Nanobody mutants against ribonuclease P protein component 1

The target, ribonuclease P protein component 1: MNKDKIIEFLRGEFIGEKVEIIDSTNRDLINIKGRIIDETKNMFELETDKGIKKVQKKICKFKFLNEKIIIDGKIINYRPEDRLIKKFKDW

The starting nanobody: QLQLVESGGGLVQAGGSMRLSCAASGTSSITATGWHRQAPGKQRELVAKIYFDYPTYDDSVKGRFTISRDNTKNTVYLQMNSLKVEDTAVYYCAARPESNHRQLYWGQGTQVTVSS

Predicted starting complex, target first:
């Protein structure tokens, strides 16, 4: 995925995306896989095979499984409505 | 308030094609849109989404489905080709209006049934 596509992806809707947490300052979160079913500024709510889990964006790196890209959660630590208009110059 | 109206669903033979439409009514343009589907006994899943000219697809539909927008009609389409029985589901349109990005709006859904 080229840089322009990544930027437009980061602005897009995340509800329904399949993710894996590949890194976190909370080691208990690493390797959790789920579908994003809700998003706030600070959190994703993931539907996992073991139930619903709320995770902090800013302490995690997420692999988006369909897009095959890794996104640092700090970069997307915005409300969905604010992300739609944000300029992502660093990624 | 934004209302989303899906149309185009129905019965189709495997290998066939179908085009779904999602018309947004109200005074607001839609900023981010997507199609989701839910098969019986399964969780609702993202099929495709589009932001401006940049579509994203679930791996299960890549190469077969195309999402597009017509900004002049405030309408989003899902062209479905090479349909398979496993594509059978209720298809939902979801969108955030430009005037209220805080809320994700959902349509009522349209049934797509693919027969063998």
């Amino acid at each position: 995925m080229n840089k322009d596509k990544i930027i437009e992806f980061l602005r897009g809707e995340f509800i329904g995306e399949k993710v894996e947490i590949i890194d976190s300052t909370n080691r208990d979160l690493i390797n959790i896989k789920g579908r994003i079913i809700d998003e706030t500024k600070n959190m994703f709510e993931l539907e996992t095979d073991k139930g619903i889990k709320k995770v902090q964006k800013k302490i995690c790196k997420f692999k988006f499984l369909n897009e095959k890209i890794i996104i640092d959660g700090k970069i997307i630590n915005y409300r969905p409505e604010d992300r739609l208009i944000k300029k992502f110059k660093d990624w | 308030q934004l209302q989303l109206v899906e149309s185009g669903g129905g019965l189709v033979q495997a290998g066939g094609s179908m085009r779904l439409s999602c018309a947004a009514s109200g005074t607001s343009s839609i900023t981010a849109t997507g199609w989701h589907r839910q098969a019986p006994g399964k969780q609702r899943e993202l099929v495709a989404k589009i932001y401006f000219d940049y579509p994203t697809y679930d791996d299960s539909v890549k190469g077969r489905f195309t999402i597009s927008r017509d900004n002049t009609k405030n309408t989003v389409y899902l062209q479905m080709n090479s349909l398979k029985v496993e594509d059978t589901a209720v298809y939902y349109c979801a969108a955030r209006p430009e005037s209220n990005h805080r809320q994700l709006y959902w349509g009522q859904g349209t049934q797509v049934t693919v027969s063998s």

The site on the target spans a loop carrying Gly12, Glu13 and Ile15, helical stretches that include Glu8, Arg11, Glu81 and Leu84, strand residues such as Glu17 and Lys18, and another loop at Asn66 and Glu67. It mixes charged side chains with nonpolar patches.

All structures and binding changes here are computed predictions for each mutant's interface, not measurements. Each mutant is made from and compared with the parent, the best design so far. Residues are numbered sequentially along each chain, not by an antibody scheme, and all mutations are in the nanobody.

1. Is the K49S mutant, altered in CDR2, predicted to be a stronger or a weaker binder than the parent? A weaker one, so Lys49 stays. In the parent, this lysine forms a salt bridge with the target's Glu17, donates a hydrogen bond to the backbone of Glu13 and lies against Phe9. The mutant cannot be placed reliably on the target. Serine is probably too short to reach these partners, and it has no charge to offer Glu17.

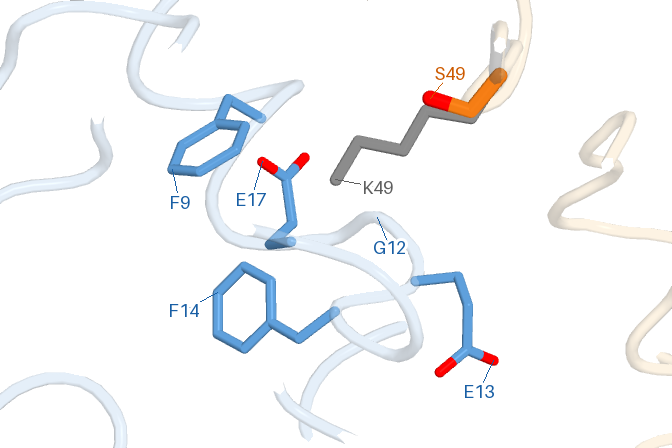
K49S laid onto the parent's pose, with the old side chain gray, the new one orange and target residues, including Phe9, Glu13 and Glu17, blue. In every panel, a dashed line is a polar contact in that particular model; only those that persist from model to model count as bonds in the text.

2. Does Y51A, also in CDR2, favour or disfavour predicted binding? It disfavours binding and is dropped. Tyr51 rests against the target's Glu8, Arg11, Gly12 and Leu84 and hydrogen bonds to the Leu84 backbone. No dependable bound structure emerges with alanine, whose methyl group would presumably leave most of the ring's space empty.

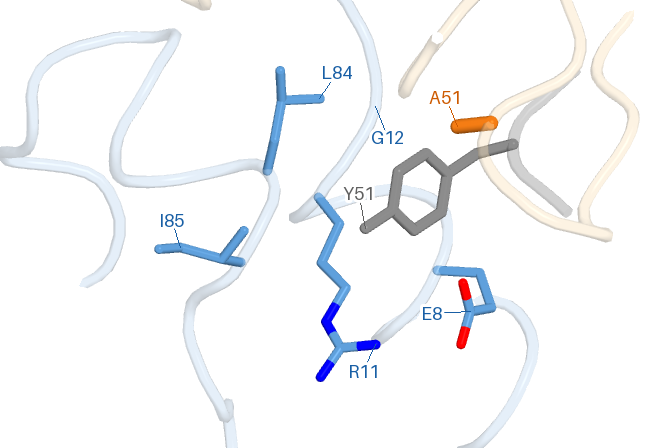
Y51A laid onto the parent's pose, near target Glu8, Arg11, Gly12 and Leu84.

3. Does Y51R raise, lower or preserve predicted binding? It lowers it, and the parent is unchanged. Arginine is large and could in principle pair with the target's Glu8, yet the mutant's position is uncertain. A flexible, charged chain seems a poor substitute for a flat ring against target Gly12 and Leu84, and the nearby Arg11 may repel it.

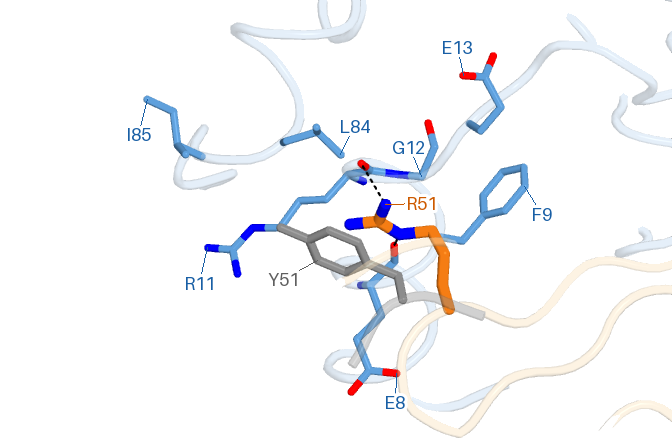
Y51R among target residues including Glu8, Arg11, Gly12, Glu13 and Leu84.

4. Which better describes the CDR3 mutant R96I, a stronger predicted binder than the parent or a weaker one? A weaker one, so Arg96 remains. The arginine makes a salt bridge with the target's Glu13 and leans on Leu84. Isoleucine might suit a leucine neighbour but cannot replace the charge pairing, which may be why no convincing complex is modelled.

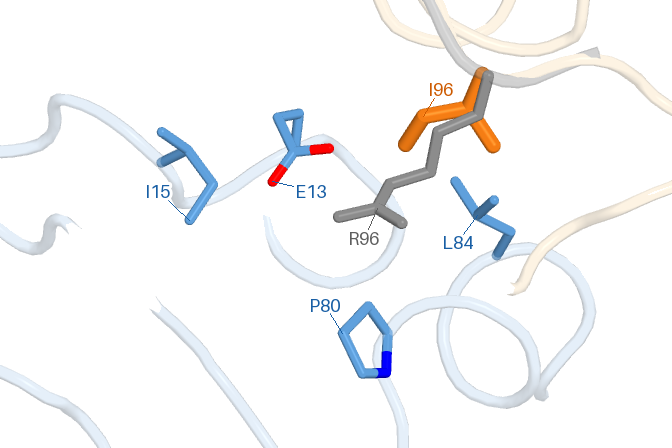
R96I laid onto the parent's pose, beside target Glu13, Ile15, Pro80 and Leu84.

5. Is Y51F expected to favour or disfavour binding? It favours predicted binding, and this mutant becomes the parent. Phenylalanine keeps the ring's contacts with the target's Glu8, Arg11, Gly12 and Leu84 and gives up the hydrogen bond to the Leu84 backbone. Taken with the alanine and arginine mutants, this suggests that the ring is what matters. The hydroxyl's bond may not repay the cost of removing that group from water.

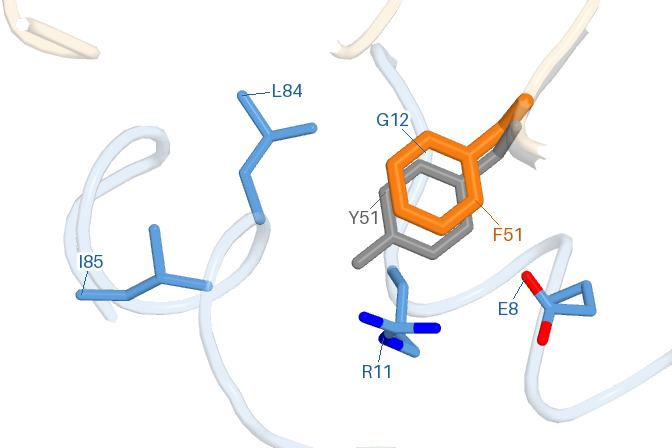
Y51F with target Glu8, Arg11, Gly12, Leu84 and Ile85.

6. Does Y57F, in CDR2, raise, lower or preserve computed binding? It roughly preserves it and is not carried forward. Either ring only grazes the target's Asn66, so the hydroxyl appears to matter little at this edge of the interface.

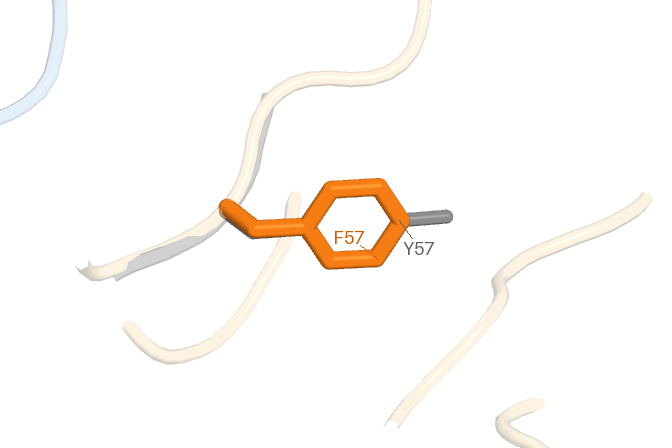
Y57F, with no target residue close enough to be drawn.

7. Is the CDR2 mutant T56K modelled as a stronger or a weaker binder than the parent? A far weaker one, and Thr56 is kept. The threonine sits against the target's Glu67, so lysine might look like a natural partner, but the mutant has no reliable placement. The space may suit a short side chain and leave no room for a long one, even of complementary charge.

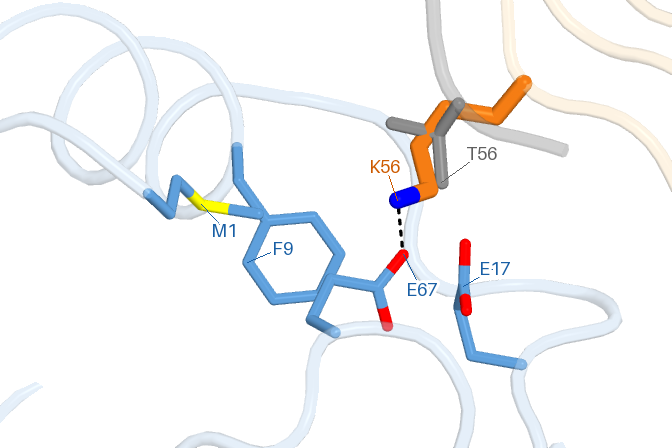
T56K with target Met1, Phe9, Glu17 and Glu67.

8. Does L104R, in CDR3, favour or disfavour predicted binding? It strongly disfavours binding and is discarded. Leu104 makes a hydrophobic contact with the target's Ile15, whereas the arginine mutant yields no trustworthy complex. Pressing a charged group against that nonpolar side chain is probably costly, even with the target's Glu13 nearby.

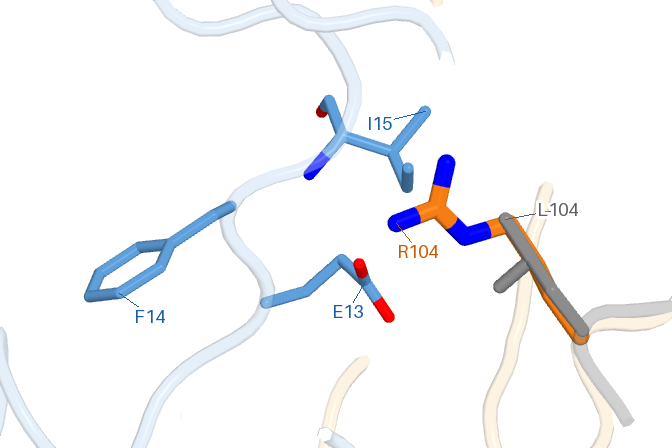
L104R laid onto the parent's pose, next to target Glu13, Phe14 and Ile15.

9. Is N100P, also in CDR3, predicted to raise, lower or preserve binding? It lowers it greatly, so the parent stands. Asn100 has no consistent contact with the target, and the mutant's binding position is unresolved, so contacts do not explain the loss. Proline restricts the backbone and may distort the loop that presents the nanobody's Arg96 and Leu104.

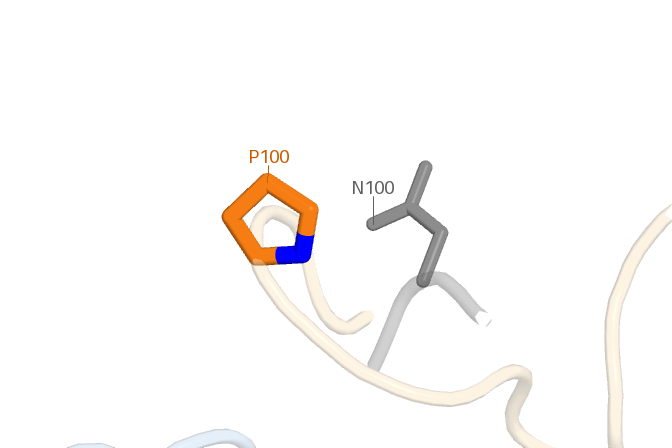
N100P laid onto the parent's pose, with no target residue near enough to show.

10. Should L104I give a stronger or a weaker binder than the parent? A weaker one is predicted, and leucine stays. Isoleucine still meets the target's Ile15 and also touches Glu13, while the nanobody's Glu45 gains a salt bridge with target Arg35. These added contacts do not account for the decline. With L104R in mind, the position may need leucine's shape as well as its nonpolar character.

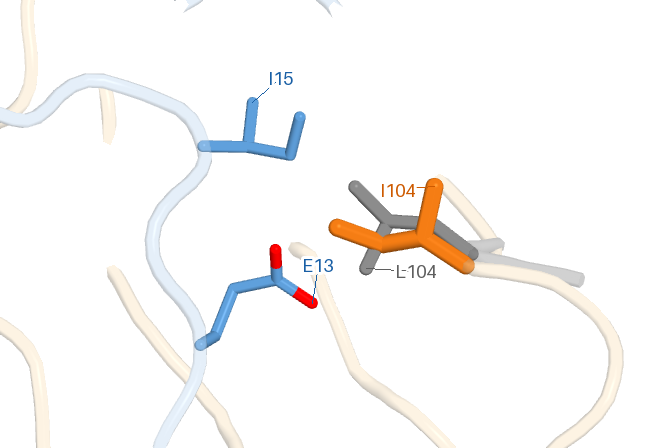
L104I beside target Glu13 and Ile15.

11. Does H101L, in CDR3, favour or disfavour modelled binding? It favours binding and joins Y51F in the parent. Histidine lies against the target's Glu81 and Ile85. Leucine retains only the Glu81 contact, and the nanobody's Tyr54 loses touch with target Lys5. The contacts give no clear reason for the gain, though leucine may sit more comfortably along the nonpolar stem of Glu81.

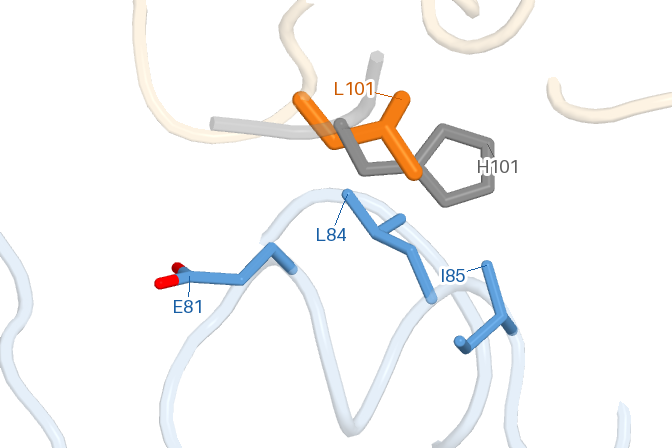
H101L with target Glu81, Leu84 and Ile85.

12. Does P55T, in CDR2, raise, lower or preserve predicted binding? It leaves it about the same, so Pro55 is retained. Neither residue holds a lasting contact with the target. Elsewhere, the nanobody's Tyr54 reaches target Met1 and its Thr56 gains a hydrogen bond to target Glu67, while its Asp58 loses one to target Asn66. These shifts may offset one another.

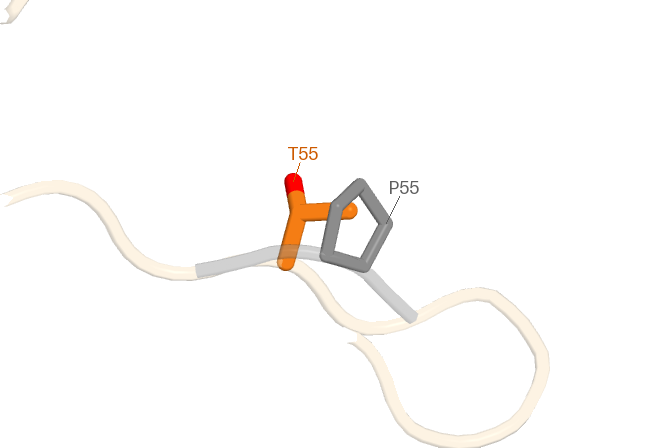
P55T, with no target residue within drawing distance.

13. Which better describes R96V, a stronger predicted binder than the parent or a weaker one? A far weaker one, and it is set aside. Valine cannot form the salt bridge that Arg96 makes with the target's Glu13, and the mutant finds no well-defined position. Both branched nonpolar replacements fare poorly here, which points to a need for arginine's charge and reach.

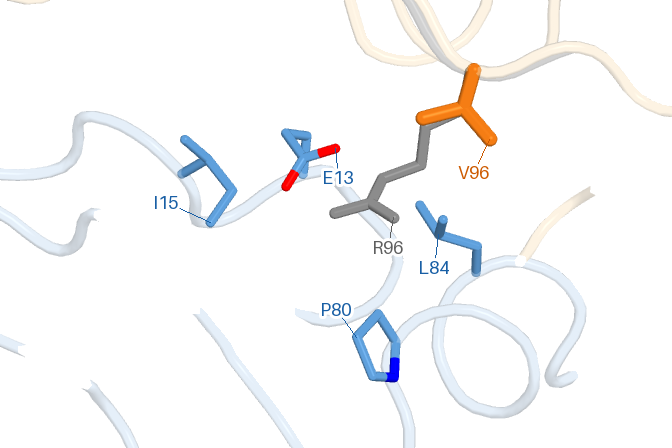
R96V laid onto the parent's pose, near target Glu13, Ile15, Pro80 and Leu84.

14. Is A32E, in CDR1, computed to favour or disfavour binding? It disfavours binding heavily, so Ala32 stays. The alanine just brushes the target's Glu13 and Leu84, and the glutamate mutant cannot be positioned with confidence. A larger, negative side chain would plausibly crowd this spot and repel Glu13, so light contact need not mean spare room.

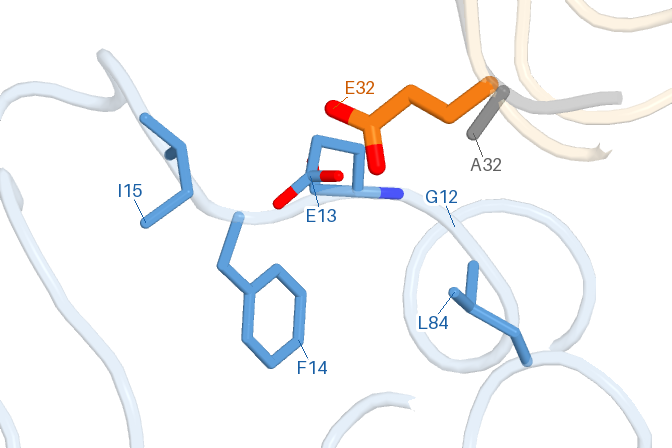
A32E laid onto the parent's pose, among target residues including Gly12, Glu13, Ile15 and Leu84.

15. Does F52G, in CDR2, raise, lower or preserve predicted binding? It raises it, and the mutation passes into the parent. Phe52 only skims the target's Arg11, and glycine makes no stable contact. The nanobody's Tyr54 regains its contact with target Lys5, while its Arg44 loses a backbone hydrogen bond to target Arg35. The benefit may be indirect, with less bulk or a freer backbone letting CDR2 settle better.

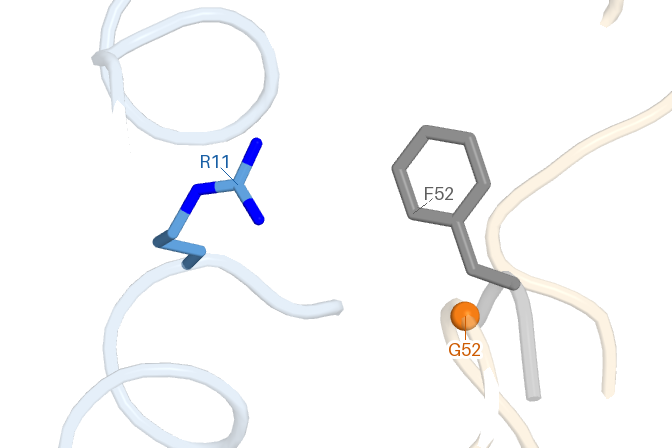
F52G beside target Arg11.

16. Is the F51L mutant expected to be a stronger or a weaker binder than the parent? A weaker one, so Phe51 remains. The ring now covers the target's Arg11, Gly12 and Leu84, whereas leucine reaches only Arg11. A new hydrogen bond from the nanobody's Gln43 to target Glu47 does not make up the difference. Hydrophobicity alone seems insufficient without a broad aromatic face.

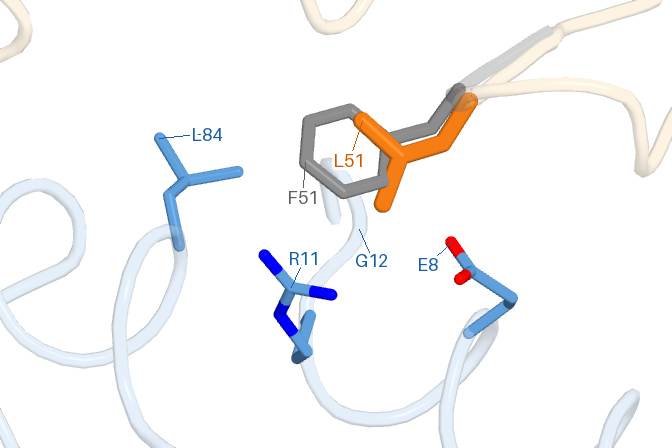
F51L with target Glu8, Arg11, Gly12 and Leu84.

17. Does R102K, in CDR3, favour or disfavour predicted binding? It does neither appreciably, and the parent is kept. Arg102 lies against the target's Glu81 and forms a salt bridge with it, but also approaches the positive Arg79 of the target. Lysine still touches Glu81, with neither charge interaction, so the lost attraction and the relieved repulsion may cancel.

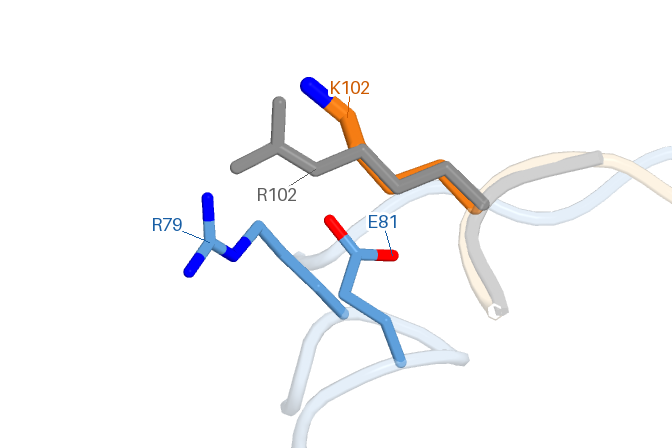
R102K with target Arg79 and Glu81.

18. Does R102N raise, lower or preserve modelled binding? It more or less preserves it, and Arg102 again stays. Asparagine also touches the target's Glu81 without the salt bridge or the close approach to Arg79, and the nanobody's Gln43 gains a hydrogen bond to target Glu47. Positive charge appears dispensable here.

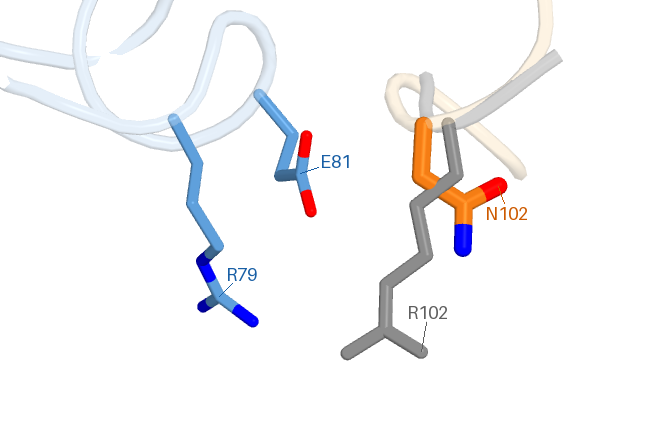
R102N next to target Arg79 and Glu81.

The best design overall carries Y51F, F52G and H101L. It is predicted to bind far better than the starting nanobody, and its interface is modelled with moderate confidence.

Its sequence: QLQLVESGGGLVQAGGSMRLSCAASGTSSITATGWHRQAPGKQRELVAKIFGDYPTYDDSVKGRFTISRDNTKNTVYLQMNSLKVEDTAVYYCAARPESNLRQLYWGQGTQVTVSS

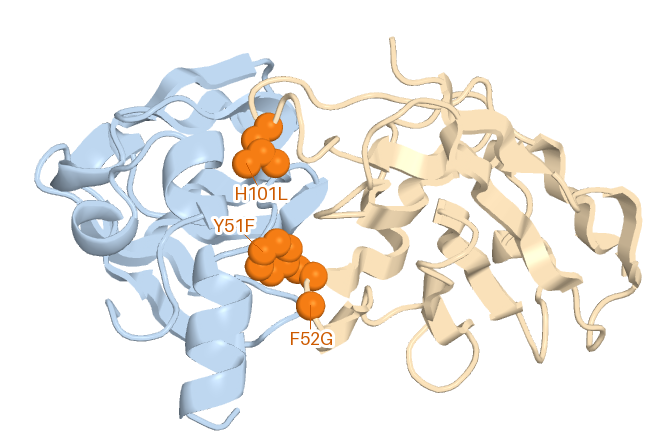
The whole final complex, with the target pale blue, the nanobody pale orange and the Y51F, F52G and H101L changes as orange spheres.

What does this target want from a binder? The predictions favour long, positive side chains at nanobody positions 49 and 96, where lysine pairs with target Glu17 and arginine with target Glu13. They favour an aromatic ring at 51, best as phenylalanine, over target Arg11, Gly12 and Leu84. Leucine is preferred both at 104, against target Ile15, and at 101, against target Glu81, while glycine does better than phenylalanine at 52. The nanobody's Asp58 and Asp59 add modelled salt bridges to target Lys18 and Lys68, though no mutant tests them. Positions 55, 57 and 102 tolerate the substitutions tried.

The predictions argue against shortening and neutralising nanobody residues 49 or 96, removing the ring at 51, and putting arginine or isoleucine at 104. They also weigh heavily against lysine at 56, glutamate at 32 and proline at 100, even though the original residues at 32 and 100 have little or no contact with the target.